Side-chain replacements in a minibinder against a barstar family protein

The target was a barstar family protein from Actinomycetes, possibly a single domain of a longer chain.

Target sequence: MTSSLSLMRASSTLELLVLERDPKAVSEAVVGWVESGLVVRVVRGRKMRTLQATFDEVAASLQFPWYFGENMDAFDDCMADLGWLPPRSGYVIVITDPGEVLADAGADVLGWLVDSLTRACEEWARPVVRGEWWDRPAVPFHVVLQPAPGDAAMVTQRWAGAGASVLPFPG

Starting design, a minibinder of 76 residues: NDVIDNLAVLLLANGIKSEDRRELLRIARRGKPLFAGRVPDDDLESVFRDVFKNIDRMSVDEFGREFGRRLEEAAA

Modelled complex:
Amino acid sequence: MTSSLSLMRASSTLELLVLERDPKAVSEAVVGWVESGLVVRVVRGRKMRTLQATFDEVAASLQFPWYFGENMDAFDDCMADLGWLPPRSGYVIVITDPGEVLADAGADVLGWLVDSLTRACEEWARPVVRGEWWDRPAVPFHVVLQPAPGDAAMVTQRWAGAGASVLPFPG
Amino acid sequence: NDVIDNLAVLLLANGIKSEDRRELLRIARRGKPLFAGRVPDDDLESVFRDVFKNIDRMSVDEFGREFGRRLEEAAA
Repeated sequence: MTSSLSLMRASSTLELLVLERDPKAVSEAVVGWVESGLVVRVVRGRKMRTLQATFDEVAASLQFPWYFGENMDAFDDCMADLGWLPPRSGYVIVITDPGEVLADAGADVLGWLVDSLTRACEEWARPVVRGEWWDRPAVPFHVVLQPAPGDAAMVTQRWAGAGASVLPFPG
Repeated sequence: NDVIDNLAVLLLANGIKSEDRRELLRIARRGKPLFAGRVPDDDLESVFRDVFKNIDRMSVDEFGREFGRRLEEAAA
């Protein structure tokens, strides 16, 4: 079973974790992560080939509110907010077929997505410690890349080329 | 519409900076479950809007304290 322990630690550094497993094994891992209290959302890279399609798929899976403006700044705001999805033990976003993400967009657009996820990770890692009734701890925020069979090396190169820190999923 | 969504639109319409907007919404979102069953969502929204009228004269911390105080009064 793919462990949830590393996913339950908050970090201000976003590391994209490559999980090279068949879909059944990934589904079983996701069930275990949810049972550990993680809020897990799956986005399908094959549905994210353009910028607009990325907005559509992520907004649907992460349940962005009706006022989502469908632009890069609005996307950043929603990713840093996620208040309609209380985090419990933390967030995990699973991107399937990550080689297809923004494949029909300019190369700089994937770089924007990496930057957006990085900013969200940094925001969630920052605790609110004001001594007030609305304080919150740092929240784990993790992104898992599930490549198609045979694609892990290409996915790693592409996402790293876009500025991401890309690591194998531990275990 | 969810009450928090209405508040998010309020903050966007008034040009509140992204950083402050996130903080103000965090405050509202924490208030909602803390007062669930004691203060209806419409009253929570009304209190937020009333305190927000003075936002230009308040820090985010002052807003949160006043909002919380008003919610406790509404729950009494």

The site on the target combined an acidic helical surface (Asp77, Asp81 and Glu123) with two aromatic loop regions, one carrying Trp66 and Tyr67 and the other Trp133 and Trp134. The binder approached it with helices 1, 2 and 4. All structures and changes in binding described here were computed from modelled interfaces, and none was measured. Each candidate was built on the running best, initially the starting design, and compared with it.

1. N1W was predicted to be strongly deleterious. The binder's N-terminal Asn1 had rested against target Trp66, but with tryptophan there the complex could not be modelled with confidence. The indole may have been too bulky, although no reliable structure was available to show this.

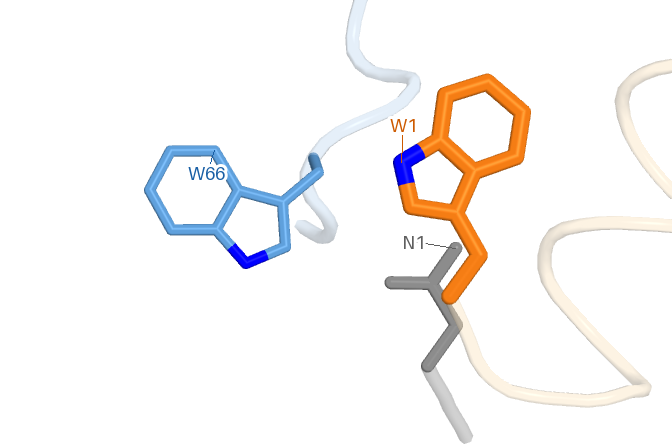
Replacement N1W near target Trp66, with the old side chain in gray, the new one in orange and target residues in blue. These views use one predicted model apiece and draw its polar contacts as dashes; a bond that most other predictions lack is treated as absent in the text.

2. For R22Q, in helix 2, the predicted effect was strongly negative. Binder Arg22 had lain against target Ala80 and formed a salt bridge with Glu123. Uncharged glutamine cannot form such a bridge, which may explain why the binder's placement became uncertain.

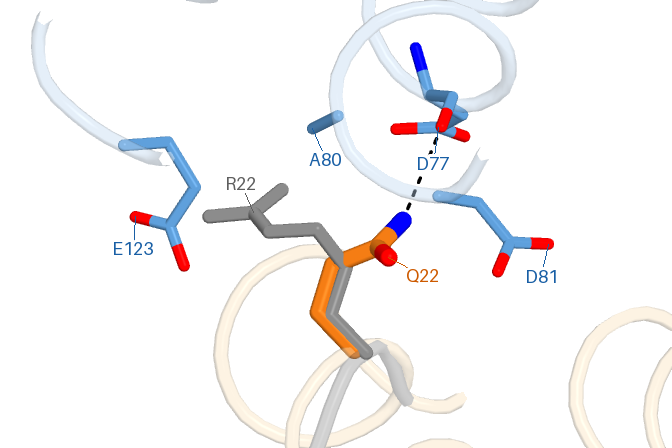
Replacement R22Q with target Asp77, Ala80, Asp81 and Glu123.

3. R30N, also in helix 2, was predicted to be neutral. Like the arginine, Asn30 contacted target Trp133 and Trp134, and it added a hydrogen bond to the Trp134 backbone. Binder Glu23 also gained a hydrogen bond to Trp134, but Arg26 lost its salt bridge to target Glu123, and Gly64 and Arg65 lost contacts with the tryptophans. The gains and losses apparently cancelled, and the starting design was retained.

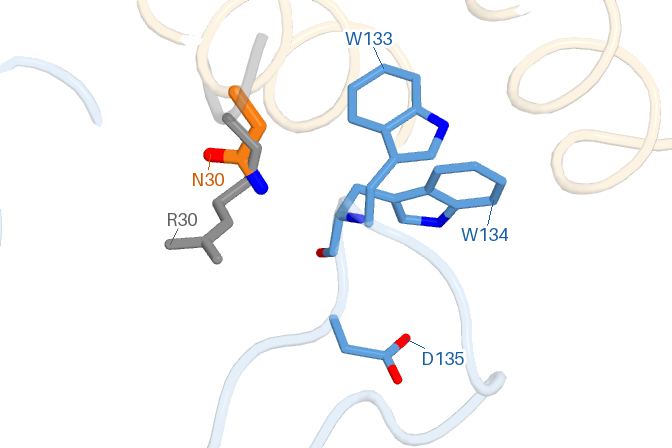
Replacement R30N with target Trp133, Trp134 and Asp135.

4. D61V, in helix 4, was predicted to be strongly beneficial. Binder Asp61 had touched target Arg130 and Trp134, forming a salt bridge with the former. Valine gave up the bridge but packed against both residues and Glu132. Binder Asp5 and Glu23 gained hydrogen bonds to target Trp66 and Trp134, respectively, while Arg26, Gly64 and Arg65 lost the same contacts as in candidate 3. A small nonpolar group probably suited this spot better than a carboxylate close to an indole and the acidic Glu132. This candidate became the running best.

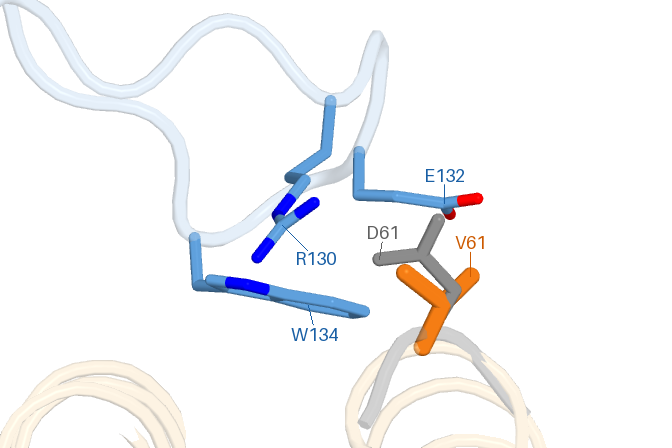
Replacement D61V with target Arg130, Glu132 and Trp134.

5. S59T had a neutral predicted effect and was not kept. Neither serine nor threonine at this binder loop position made lasting contact with the target.

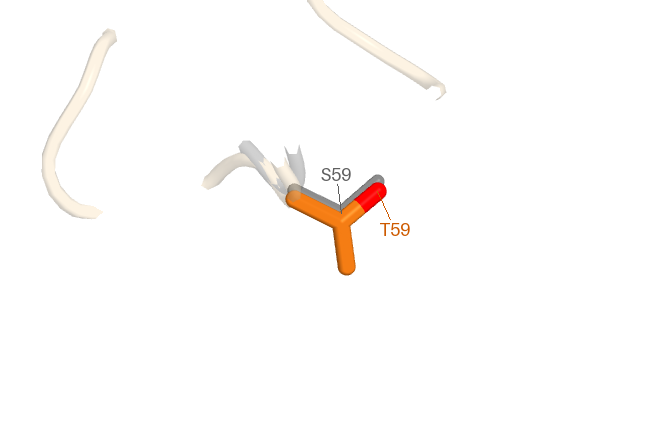
Replacement S59T, with no target residue near enough to be drawn.

6. The predicted effect of R26L, in helix 2, was positive. Binder Arg26 had pressed against target Arg136, placing two positive charges together. Leucine fitted against Val128, Trp134 and Arg136, presumably relieving repulsion while supplying hydrophobic contact. Binder Gly64 recovered its backbone hydrogen bond to target Trp133, and Arg22 shifted its packing from Asp81 to Glu123. The running best now carried D61V and R26L.

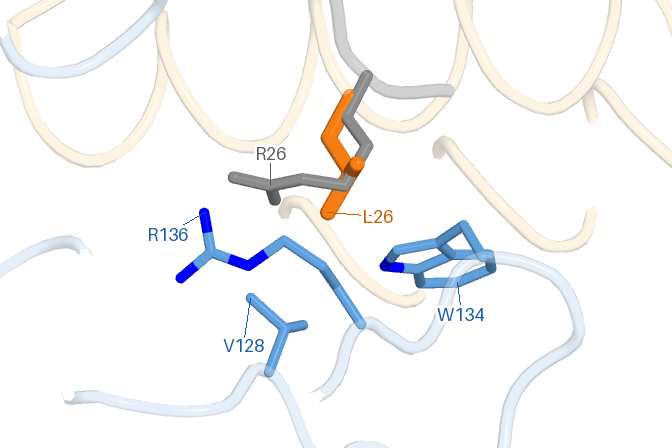
Replacement R26L with target Val128, Trp134 and Arg136.

7. R22K was predicted to be deleterious. Lysine preserved the contact with target Ala80 and the salt bridge to Glu123, but not the additional packing against Glu123, and binder Ser18 lost its hydrogen bond to target Asp77. Together with candidate 2, this suggested that both the charge and the broad guanidinium group of arginine mattered.

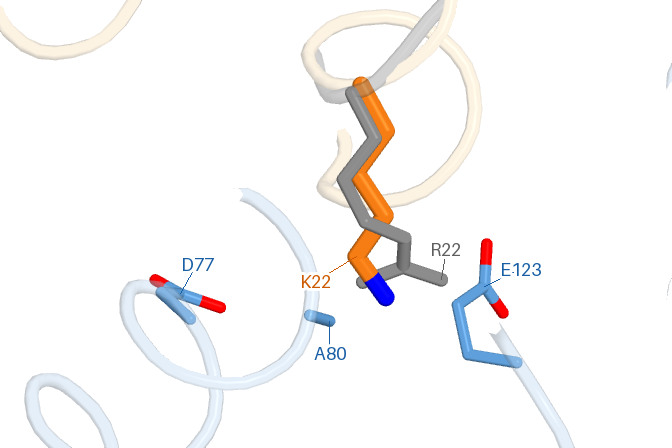
Replacement R22K with target Asp77, Ala80 and Glu123.

8. L26Y had a strongly negative predicted effect. Tyrosine still met target Trp134 and Arg136 but lost the contact that leucine had made with Val128. Binder Arg22 gained a salt bridge to target Asp77 while packing less against Glu123, and Arg30 lost a hydrogen bond to the Asp135 backbone. The rigid ring seemed a poor fit for the space leucine had filled.

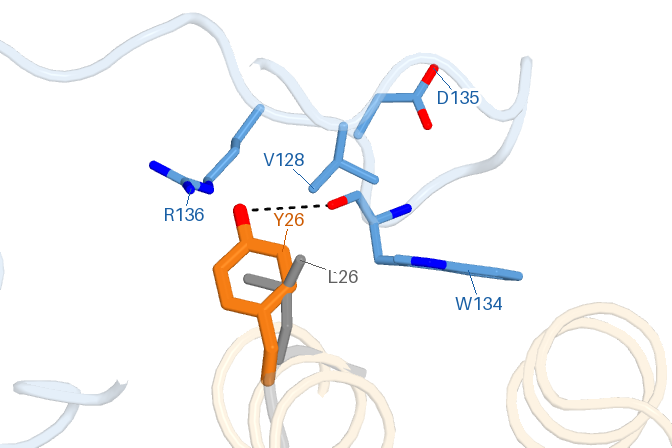
Replacement L26Y with target Val128, Trp134, Asp135 and Arg136.

9. S59T, now made in the design containing Leu26, was again predicted to be neutral. The loop residue still had no persistent partner on the target, and serine was retained.

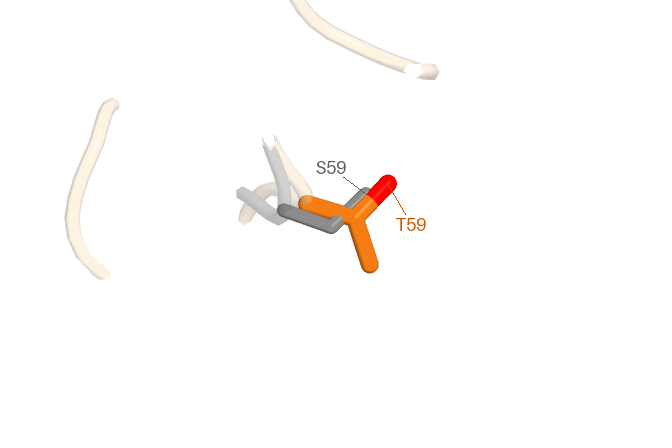
Replacement S59T, shown without target residues because none lies close by.

10. For V9Y, in helix 1, the predicted effect was negative. Tyrosine contacted target Trp66 and Tyr67, as valine had, but binder Ser18 lost its hydrogen bond to target Asp77 and Val61 lost contact with Glu132. The larger side chain may have shifted the binder without finding any new partner.

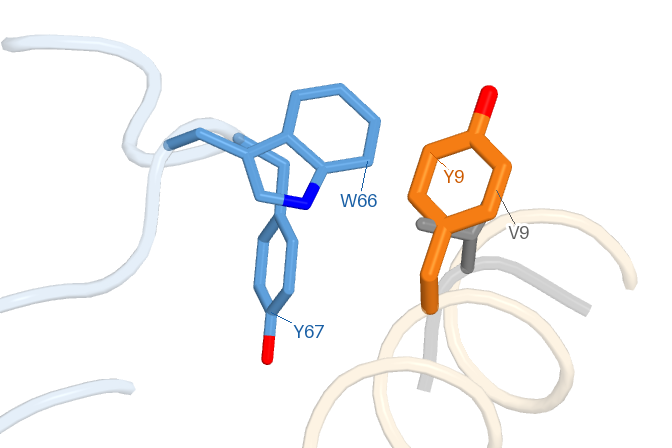
Replacement V9Y with target Trp66 and Tyr67.

11. R29K in helix 2, combined with R65V and F67Y in helix 4, was predicted to be strongly deleterious. Binder Lys29 kept the contact with target Gly83 and the salt bridge to Asp81, and binder Tyr67 lay against Trp133 as the phenylalanine had. Val65 touched target Glu132 and Trp134 but gave up the salt bridge to Glu132, with which binder Val61 also lost contact. The penalty could not be assigned to any one replacement.

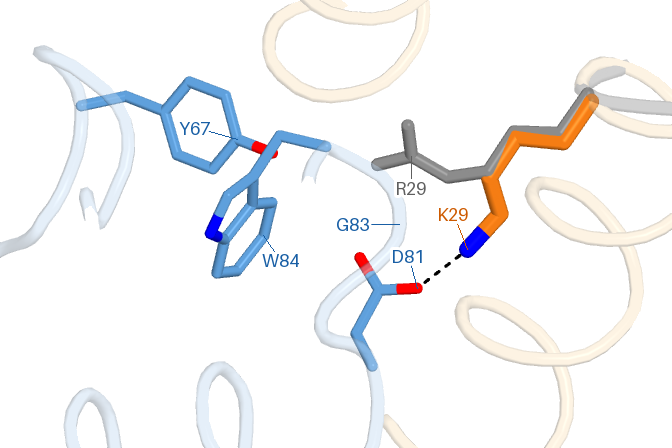
Replacement R29K with target Tyr67, Asp81, Gly83 and Trp84.

12. R65M was predicted to be neutral. Methionine exchanged the arginine's salt bridge with target Glu132 for packing against Glu132 and Trp134, while binder Leu26 lost contact with Trp134 and Val61 with Glu132. The bridge thus appeared dispensable when a long, flexible side chain took its place. Arg65 stayed in the running best.

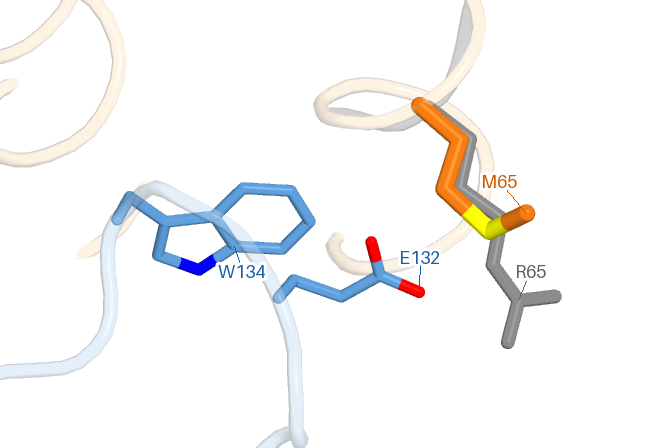
Replacement R65M with target Glu132 and Trp134.

13. The predicted effect of R29M was strongly negative. Methionine still touched target Gly83 but could not replace the salt bridge to Asp81. Binder Arg21 took up a bridge to Asp81 and Ile4 reached Gly83, yet Asp5, Ser18 and Leu26 lost contacts with target Tyr67, Asp77 and Trp134, respectively. Unlike the ion pair at position 65, this one appeared to hold the wider interface in register.

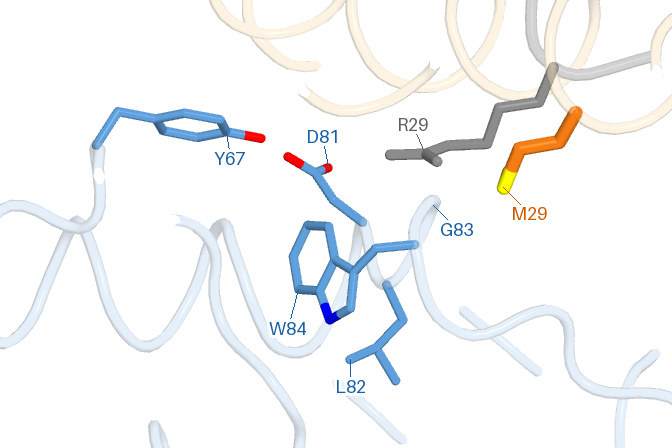
Replacement R29M with target Tyr67, Asp81, Gly83 and Trp84.

14. D5L, in helix 1, was predicted to be deleterious. Binder Asp5 had lain against target Trp66 and Tyr67, whereas leucine contacted Pro65 and Trp84 instead. These new hydrophobic contacts apparently did not compensate for leaving the aromatic pair.

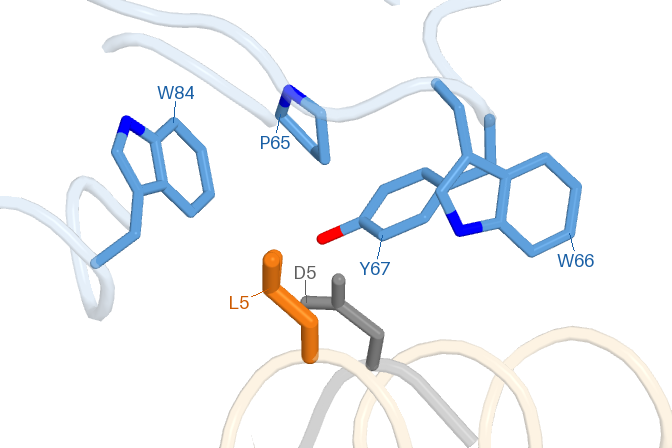
Replacement D5L with target Pro65, Trp66, Tyr67 and Trp84.

15. R65Y had a negative predicted effect. Tyrosine only grazed target Glu132 and Trp134, the salt bridge disappeared, and binder Val61 lost contact with Glu132. Methionine had incurred both of those losses without penalty, so the likelier cause was the ring's failure to pack closely.

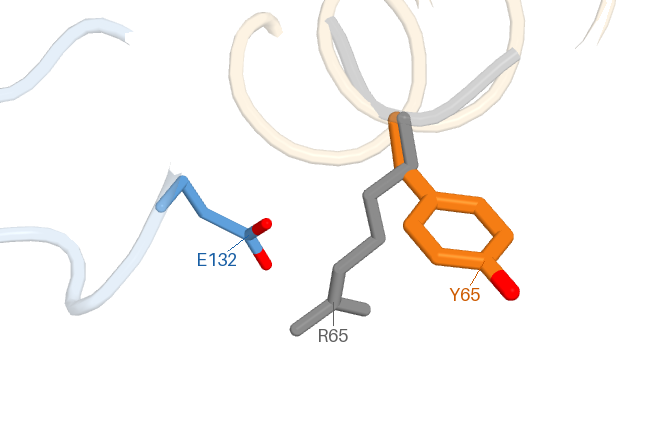
Replacement R65Y with target Glu132.

16. I27V, in helix 2, was predicted to be neutral. Valine contacted target Trp133 and Trp134 just as isoleucine had, suggesting that the extra carbon contributed little. The running best kept Ile27.

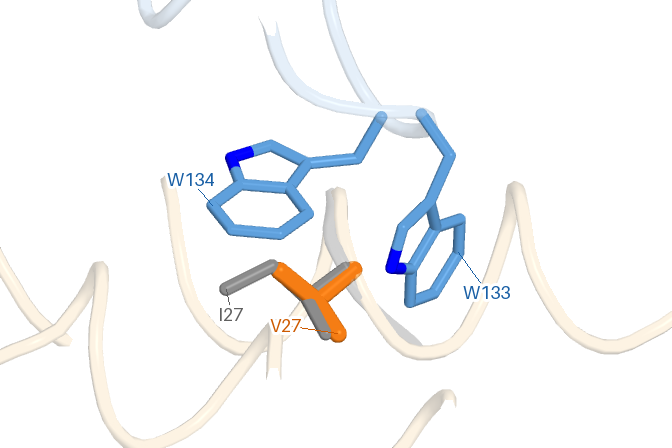
Replacement I27V with target Trp133 and Trp134.

17. R30K in helix 2, together with V60I and G68K in helix 4, was predicted to be beneficial. Binder Lys30 preserved the packing against target Trp133 and Trp134 and the hydrogen bond to the Asp135 backbone. Ile60 only brushed Arg130 and Trp134, much as valine had brushed Trp134. Lys68 packed against Trp133, which glycine had scarcely reached, while binder Val61 lost contact with target Arg130. Fuller coverage of Trp133 was a plausible source of the gain, but no replacement was tested alone. All three entered the running best.

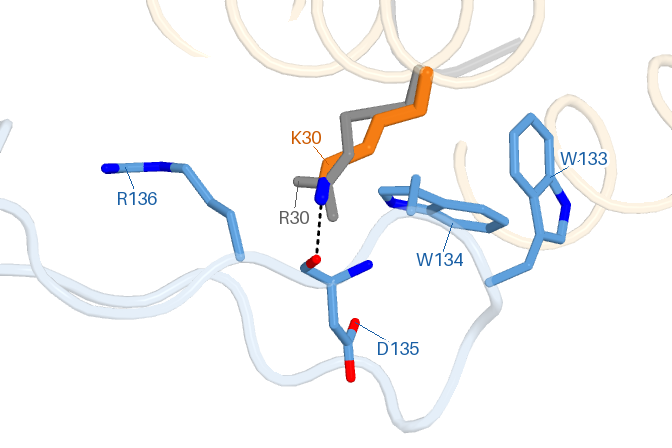
Replacement R30K with target Trp133, Trp134, Asp135 and Arg136.

18. For L26F, V61T and R65H together, the predicted effect was strongly negative. Binder Phe26 contacted target Trp134 and Arg136 but lost Val128, as tyrosine had. Thr61 only skimmed Arg130, Glu132 and Trp134, where valine had packed against Glu132. His65 stayed against Glu132 with a hydrogen bond in place of the salt bridge, and binder Lys30 lost its bond to the target Asp135 backbone. The resemblance to candidate 8 cast suspicion on the ring at position 26, although the individual effects were not separated.

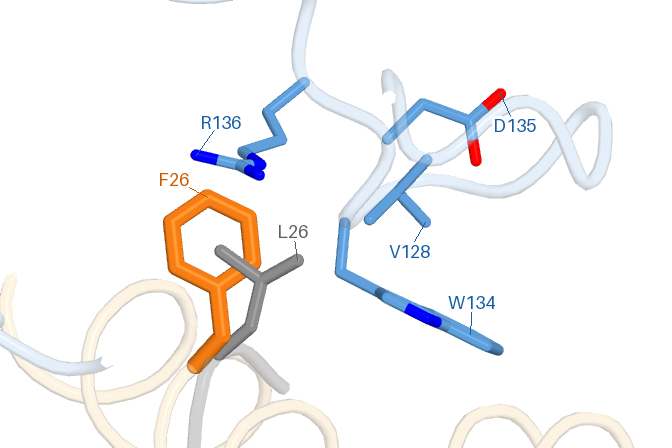
Replacement L26F with target Val128, Trp134, Asp135 and Arg136.

The best design overall was candidate 17, carrying R26L, R30K, V60I, D61V and G68K. Its interface was modelled with confidence, and its predicted binding was far better than that of the starting design.

Final design: NDVIDNLAVLLLANGIKSEDRRELLLIARKGKPLFAGRVPDDDLESVFRDVFKNIDRMSIVEFGREFKRRLEEAAA

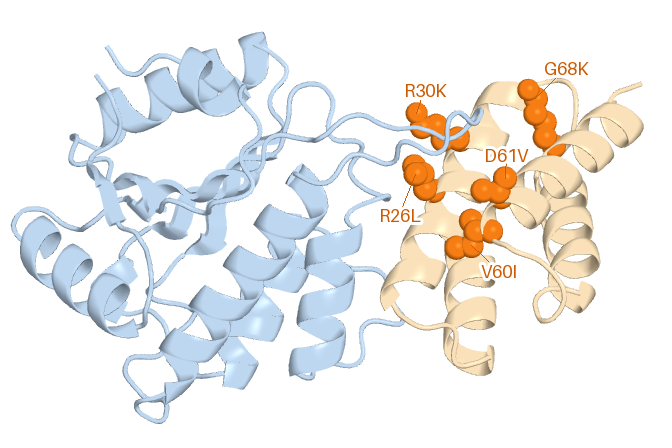
The final complex, with the target in pale blue, the binder in pale orange and side chains that differ from the start as orange spheres.

At the target's acidic surface, the predictions favored arginine at binder positions 22 and 29, paired with Glu123 and Asp81 and accompanied by Ser18 and Arg21 at target Asp77. Removing either charge at 22 or 29 was strongly disfavored, and even lysine fell short at 22.

Around the target's Trp133 and Trp134 loop, the predictions favored aliphatic side chains: leucine at binder position 26, valine at 61, and isoleucine or valine at 27. Binder Glu23, Lys30, Leu34, Gly64, Phe67 and Lys68 completed this surface, and position 65 accepted arginine or methionine. At target Trp66 and Tyr67, binder Asp5 and Val9 were preferred to the larger residues tried, with Ala8 and Leu12 alongside. The features to avoid, by these predictions, were a positive charge against target Arg136, an aspartate at binder position 61, and bulky aromatic rings at positions 1, 9, 26 and 65.